# Substitutions in a nanobody designed against an Inhella DUF86 protein

Target, a DUF86 domain-containing protein from Inhella (possibly one domain of it): MKGTPHSVDEVLRHMLEAADEIIAFVQGMDAKAFEADRKTRNAAVRSLEVIGEAARNLQRHHPEFVELHPNLPLRAAAGMRNALIHGYFEVDWPQVWTTVVRDIPALRRQVQALLVSRA

Starting binder, a 124-residue nanobody: QVQLQESGGGLVQPGGSLRLSCAASGRTFSDYAMGWFRQAPGKGREFVASISAFSDSTDYTDSVKGRFTISRDNAKNTMYLQMNNLKPEDTATYYCARGLPPMISRRLSSYDHWGQGTQVTVSS

The site is mostly helical. The nanobody's CDR1 reaches target Arg75, CDR2 covers Ala76, Ala77, Met80, Arg102 and Asp103, and CDR3 extends from Met80 to Gln95 and the loop carrying Asp92. Numbering runs sequentially along each chain and follows no antibody scheme.

Every structure here, and every gain, loss or tie, is computed rather than measured. Each variant is made from and compared with the incumbent, the best design so far, and substitutions are always in the binder.

## 1. S57E/R107N

Once S57E/R107N is introduced, the nanobody is predicted to bind far more weakly, with no reliable pose. In the incumbent, binder Ser57 hydrogen-bonds to target Asp103, and binder Arg107 forms a salt bridge with target Asp92. Glutamate would bring one acid near another, and asparagine cannot supply the bridge's positive charge, so either could be responsible.

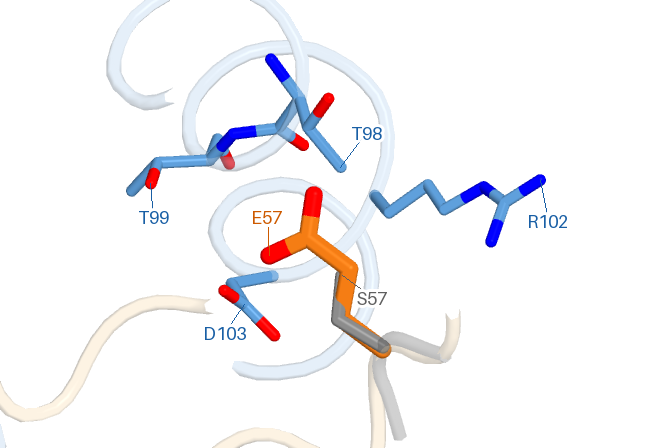
S57E laid onto the earlier pose near target Arg102 and Asp103, with the old side chain gray, the new one orange and target residues blue. In every panel, a dashed line is a polar contact in that particular model; the description keeps to bonds found in a majority of the models.

## 2. D56N/L100I

As for D56N/L100I, the binder ends up with about the same predicted affinity, and the incumbent stays. Neither residue at binder position 56 holds a steady contact. Ile100 gives up Leu100's contact with target Phe89, which suggests that this contact matters little.

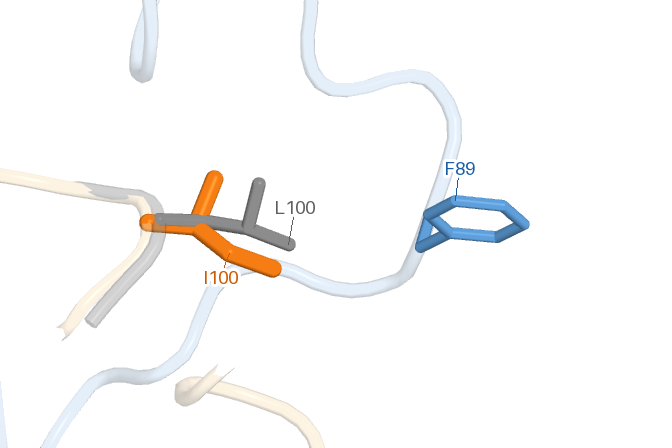
L100I beside target Phe89.

## 3. F54E/R107K

F54E/R107K makes predicted binding much weaker, and no dependable pose emerges. Binder Phe54 lies against target Pro73, Ala76, Ala77, Met80 and Asp103, a mostly nonpolar patch with one acid that seems ill suited to glutamate. Lysine keeps the charge at 107 but may not reproduce arginine's geometry against target Asp92.

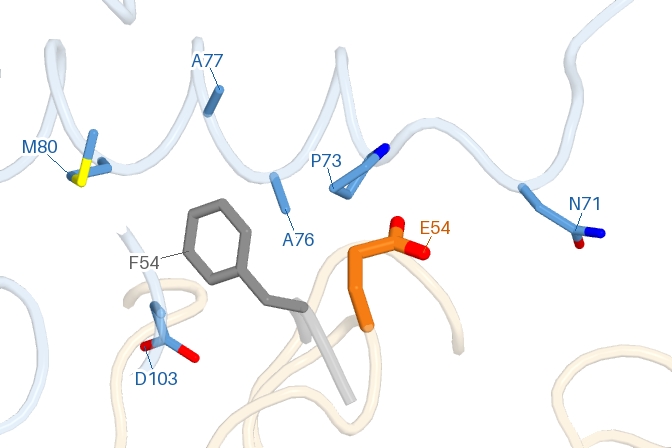
F54E laid onto the earlier pose near target Ala76, Ala77, Met80 and Asp103.

## 4. A53P/R107Y

With A53P/R107Y, the nanobody becomes a far weaker binder in the model and has no convincing placement. Binder Ala53 only grazes target Ala76, but proline could strain CDR2, while tyrosine removes the charge facing target Asp92. The two effects cannot be separated.

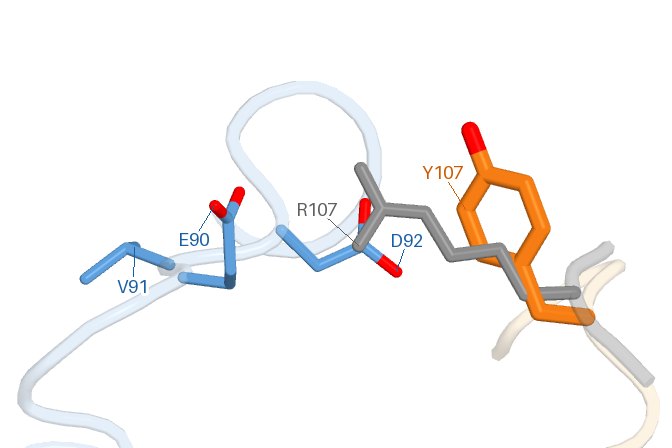
R107Y beside target Glu90, Val91 and Asp92.

## 5. T58G/S105R

As for T58G/S105R, the binder is expected to bind much worse. Binder Gly58 keeps the backbone hydrogen bond to target Arg102, and Arg105 replaces serine's hydrogen bond to target Asp92 with a salt bridge, also bonding to Gln95. However, the pose shifts. Although contacts form elsewhere, binder Ser57, Leu100 and Pro102 lose their links to target Asp103, Phe89 and Gly79, respectively. An added salt bridge does not guarantee a better interface.

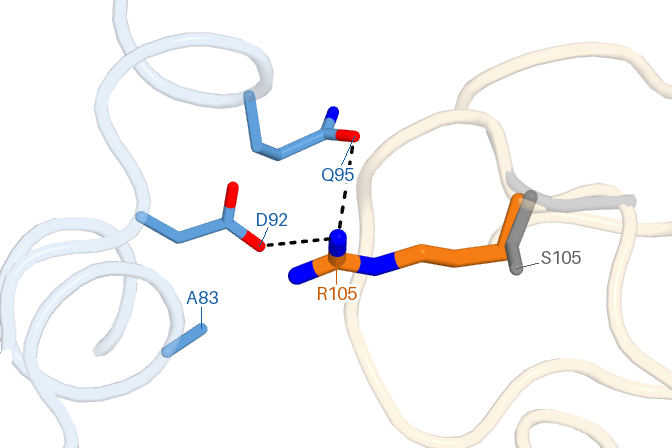
S105R near target Asp92 and Gln95, with the old binder laid onto the new pose.

## 6. S57A/L100I

S57A/L100I makes predicted binding stronger, and this variant becomes the incumbent. Binder Ala57 still rests against target Arg102, adds Thr98, and hydrogen-bonds to Asp103 through its backbone. Ile100 again lets go of target Phe89. A methyl group may fit position 57 better than a hydroxyl-bearing side chain, though the pairing leaves the credit unassigned.

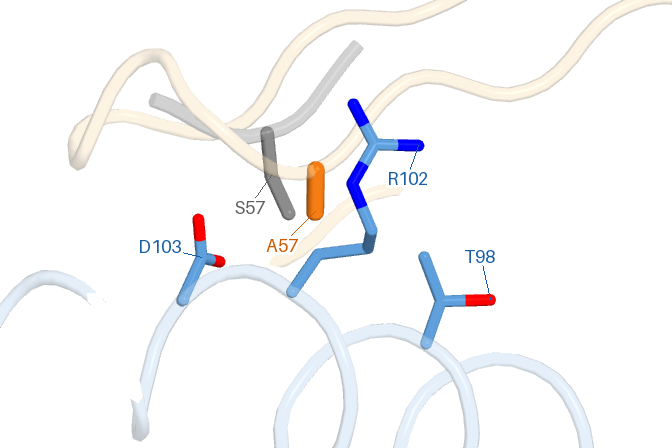
S57A beside target Thr98, Arg102 and Asp103.

## 7. P102I

Once P102I is introduced, predicted affinity falls sharply and the pose becomes uncertain. Binder Pro102 sits against target Ala76, Gly79 and Met80. Alanine and glycine let a partner come close to the helix, so the compact ring probably fits where isoleucine does not. It may also hold CDR3 in shape.

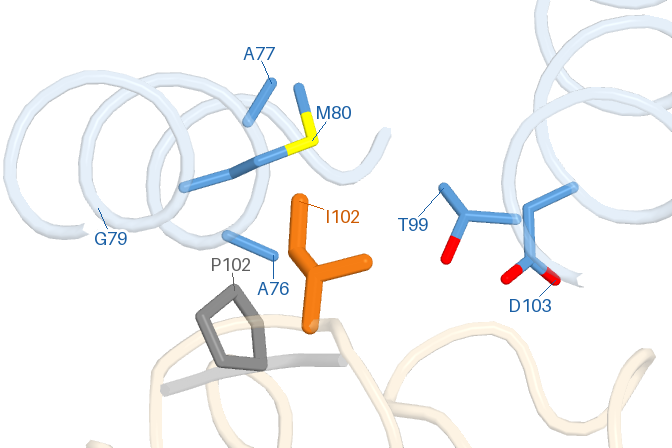
P102I beside target Ala76, Gly79 and Met80.

## 8. M103N

As for M103N, the binder ends up binding far worse in the prediction, without a settled pose. Binder Met103 nestles among target Met80, Leu84, Gln95 and Thr99. Shorter, polar asparagine would likely underfill this partly hydrophobic space.

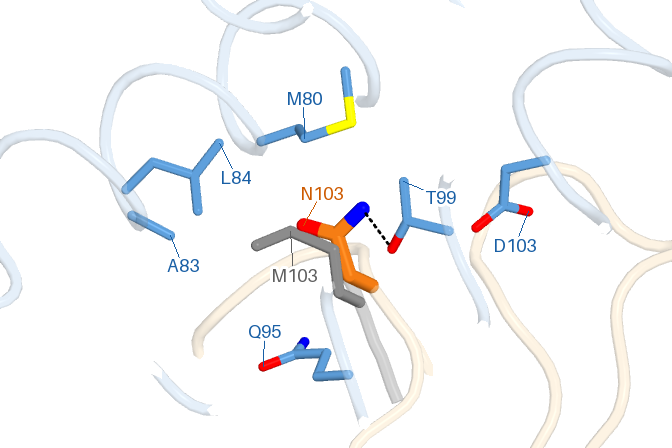
M103N among target Met80, Leu84, Gln95 and Thr99.

## 9. F54L/S110Y

F54L/S110Y strengthens predicted binding and is carried forward. Binder Leu54 keeps target Ala76, Ala77 and Asp103 but drops Pro73 and Met80, while neighboring Ser55 gains a backbone hydrogen bond to target Asp103. Where binder Ser110 had no lasting contact, tyrosine lies against target Asp92 and Gln95 and hydrogen-bonds to the Glu90 backbone. Either a reseated CDR2 or the broader CDR3 footprint could explain the gain.

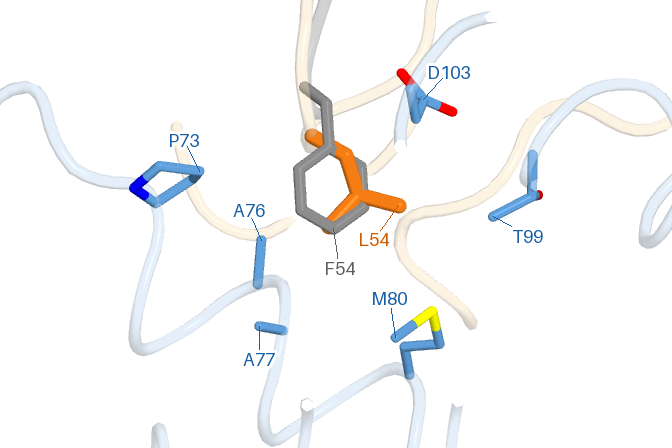
F54L beside target Ala76, Ala77, Met80 and Asp103.

## 10. S52H/T58W

Once S52H/T58W is introduced, the nanobody is a much weaker predicted binder with no trustworthy pose. Binder Ser52 hydrogen-bonds to target Asp103, and the Thr58 backbone to target Arg102. Both replacements are bulky rings, and either might push CDR2 away from these partners.

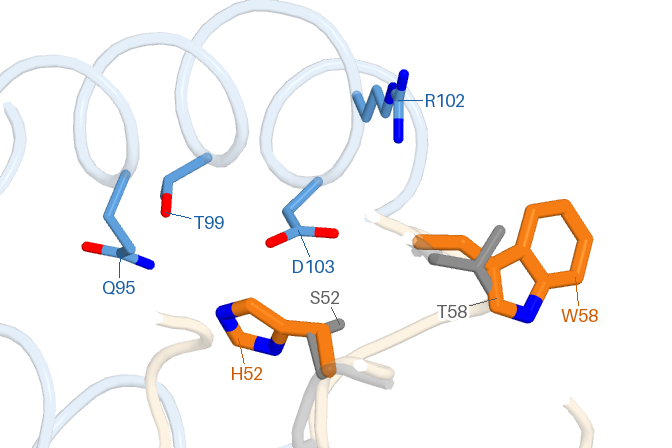
S52H and T58W near target Arg102 and Asp103.

## 11. A57P/R107M

As for A57P/R107M, computed binding ends up far worse, and the binder cannot be placed reliably. Proline would constrain the backbone where binder Ala57 meets target Arg102. Methionine retains much of arginine's length but cannot form a salt bridge with target Asp92. Either loss is plausible as the cause.

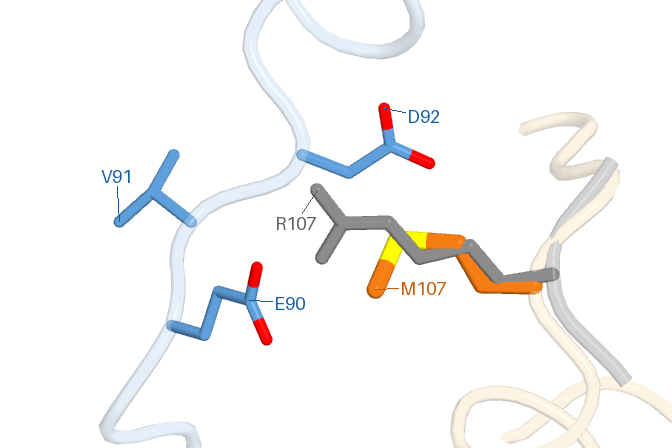
R107M beside target Glu90, Val91 and Asp92.

## 12. D31P/Y110F

D31P/Y110F leaves predicted binding about the same and is not adopted. Binder Pro31 touches target Arg75 without aspartate's salt bridge. Phe110 stays against target Asp92 and Gln95 but lacks the hydroxyl that bonded to Glu90. Binder Ser55 and Ser105 also lose hydrogen bonds. The tie suggests that neither the charge at 31 nor the hydroxyl at 110 is essential.

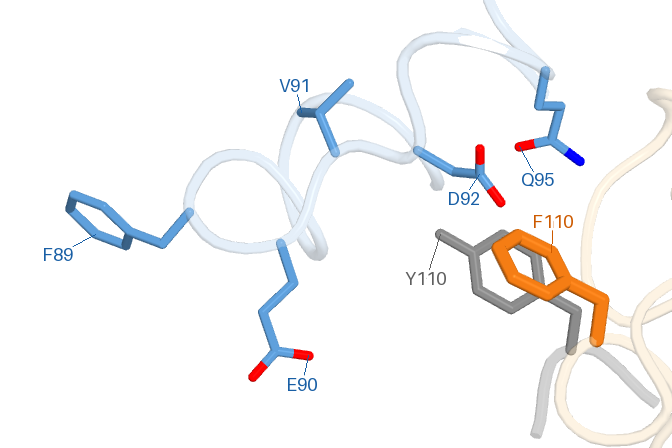
Y110F beside target Glu90, Asp92 and Gln95.

## 13. L54Q/Y110I

With L54Q/Y110I, the nanobody becomes far weaker as a predicted binder, and its pose is unresolved. Glutamine would put a polar amide against target Ala76 and Ala77, and isoleucine removes the flat ring lying over target Asp92 and Gln95. Their separate costs are unknown.

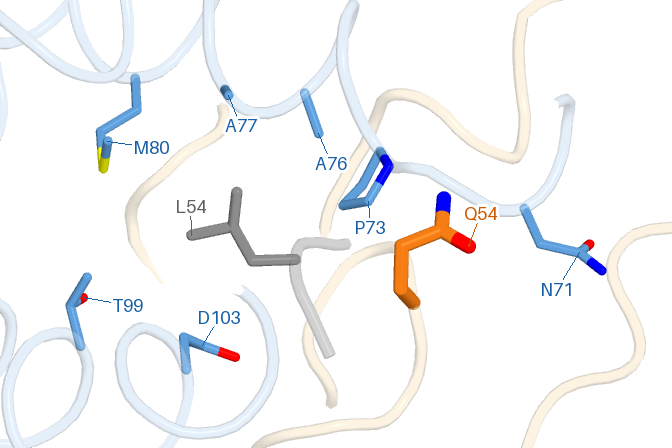
L54Q laid onto the earlier pose near target Ala76, Ala77 and Asp103.

## 14. P101A

As for P101A, the binder is predicted to bind better, and the variant takes over as incumbent. Binder Pro101 only brushes target Ala83 and Gln95, whereas alanine settles against Ala83. Binder Met103 also reaches target Ala83, Ile100 gains a backbone hydrogen bond to target Asn82, and Leu54 regains target Met80. Removing the ring probably lets CDR3 sit closer to the helix.

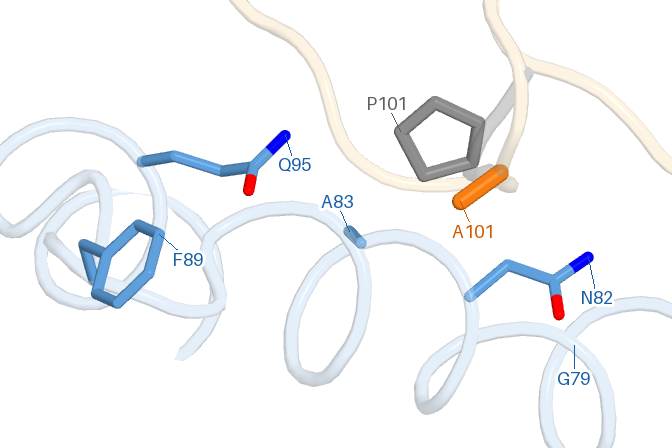
P101A near target Asn82, Ala83 and Gln95.

## 15. I100L

I100L makes predicted binding essentially no different, so isoleucine stays. Binder Ile100 touches target His86 and bonds to Asn82, while leucine makes no persistent contact. Binder Ala101 and Met103 also lose target Ala83, but binder Asp59 gains a salt bridge with target Arg102, which may compensate.

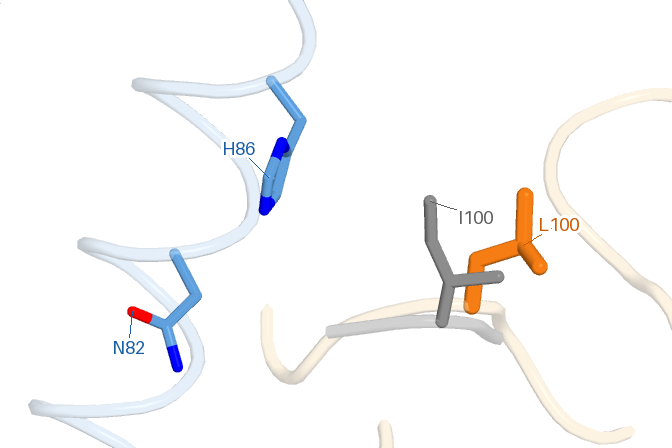
I100L beside target Asn82 and His86.

## 16. A57G

Once A57G is introduced, the nanobody is expected to be a weaker binder, and alanine is retained. Binder Ala57 leans on target Arg102, which glycine hardly reaches, and binder Ser55 loses its backbone hydrogen bond to target Asp103. The methyl group seems to provide contact and may steady the loop.

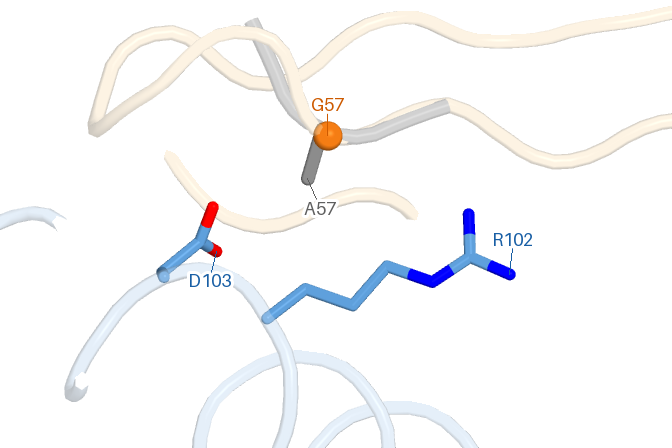
A57G beside target Arg102 and Asp103.

## 17. L54V

As for L54V, the binder ends up binding worse in the model, so leucine remains. Valine keeps target Ala76 and Asp103 but loses Ala77 and Met80. Binder Ile100 and Tyr110 also lose hydrogen bonds to target Asn82 and Gln95. Valine is probably too short to span the patch.

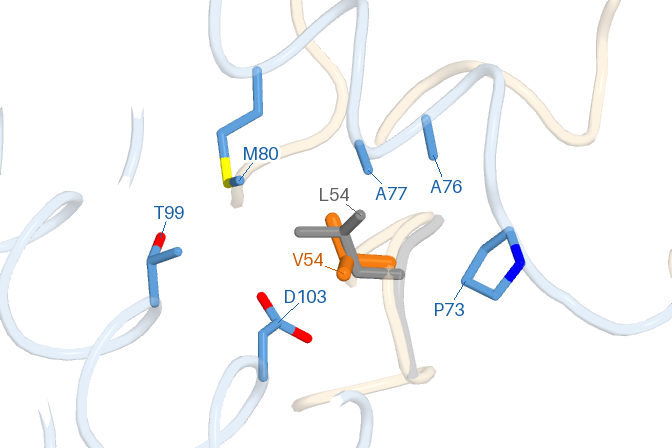
L54V near target Ala76, Ala77, Met80 and Asp103.

## 18. D31E

D31E makes little difference to predicted binding and is not kept. Binder Glu31 still touches target Arg75 but loses the salt bridge. As with proline at this position, the tie suggests that the bridge contributes little.

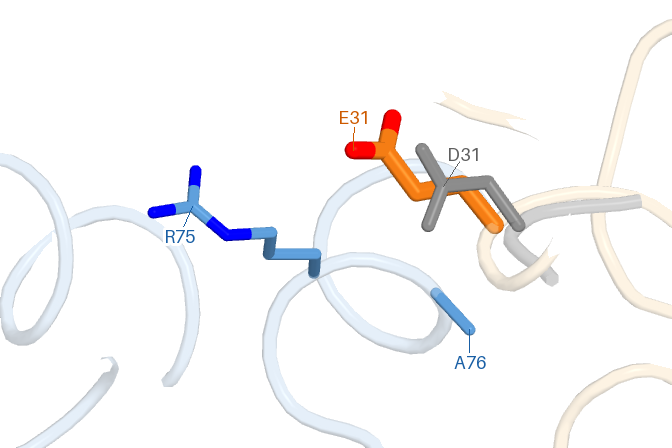
D31E beside target Arg75 and Ala76.

## What the target wants

The best design comes from variant 14 and carries F54L/S57A/L100I/P101A/S110Y. It is predicted to bind far better than the start, with a confidently modelled interface.

Final sequence: QVQLQESGGGLVQPGGSLRLSCAASGRTFSDYAMGWFRQAPGKGREFVASISALSDATDYTDSVKGRFTISRDNAKNTMYLQMNNLKPEDTATYYCARGIAPMISRRLSYYDHWGQGTQVTVSS

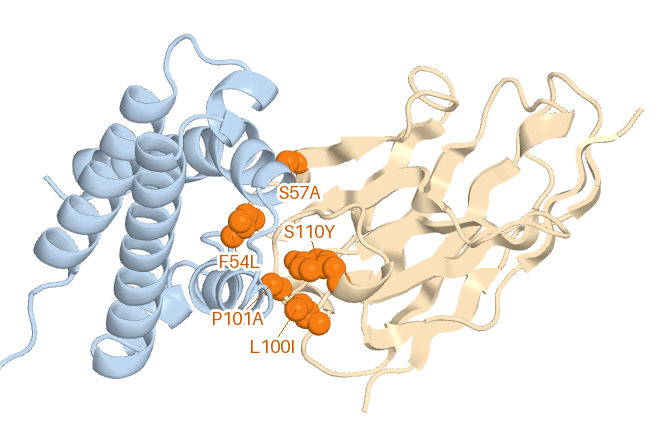
The final complex, with the target pale blue, the binder pale orange and side chains that differ from the start as orange spheres.

The predictions favor close nonpolar contact around target Ala76, Met80 and Ala83. On the binder, that means leucine rather than valine at 54, alanine at 101, compact proline at 102 and a long hydrophobic side chain at 103. Facing target Arg102 and Asp103, they favor small CDR2 residues: hydrogen-bonding Ser52 and Ser55, and alanine rather than glycine at 57.

Near target Asp92 and Gln95, the favored binder residues are Ser105, Arg107 and an aromatic ring at 110. Every variant replacing Arg107 fares far worse, although each carries a second substitution. Binder positions 31 and 100 tolerate the alternatives tried.

The predictions argue against isoleucine at 102 and asparagine at 103. On the weaker evidence of paired substitutions, they also discourage polar residues at 54, bulky rings at 52 or 58, and prolines at 53 or 57.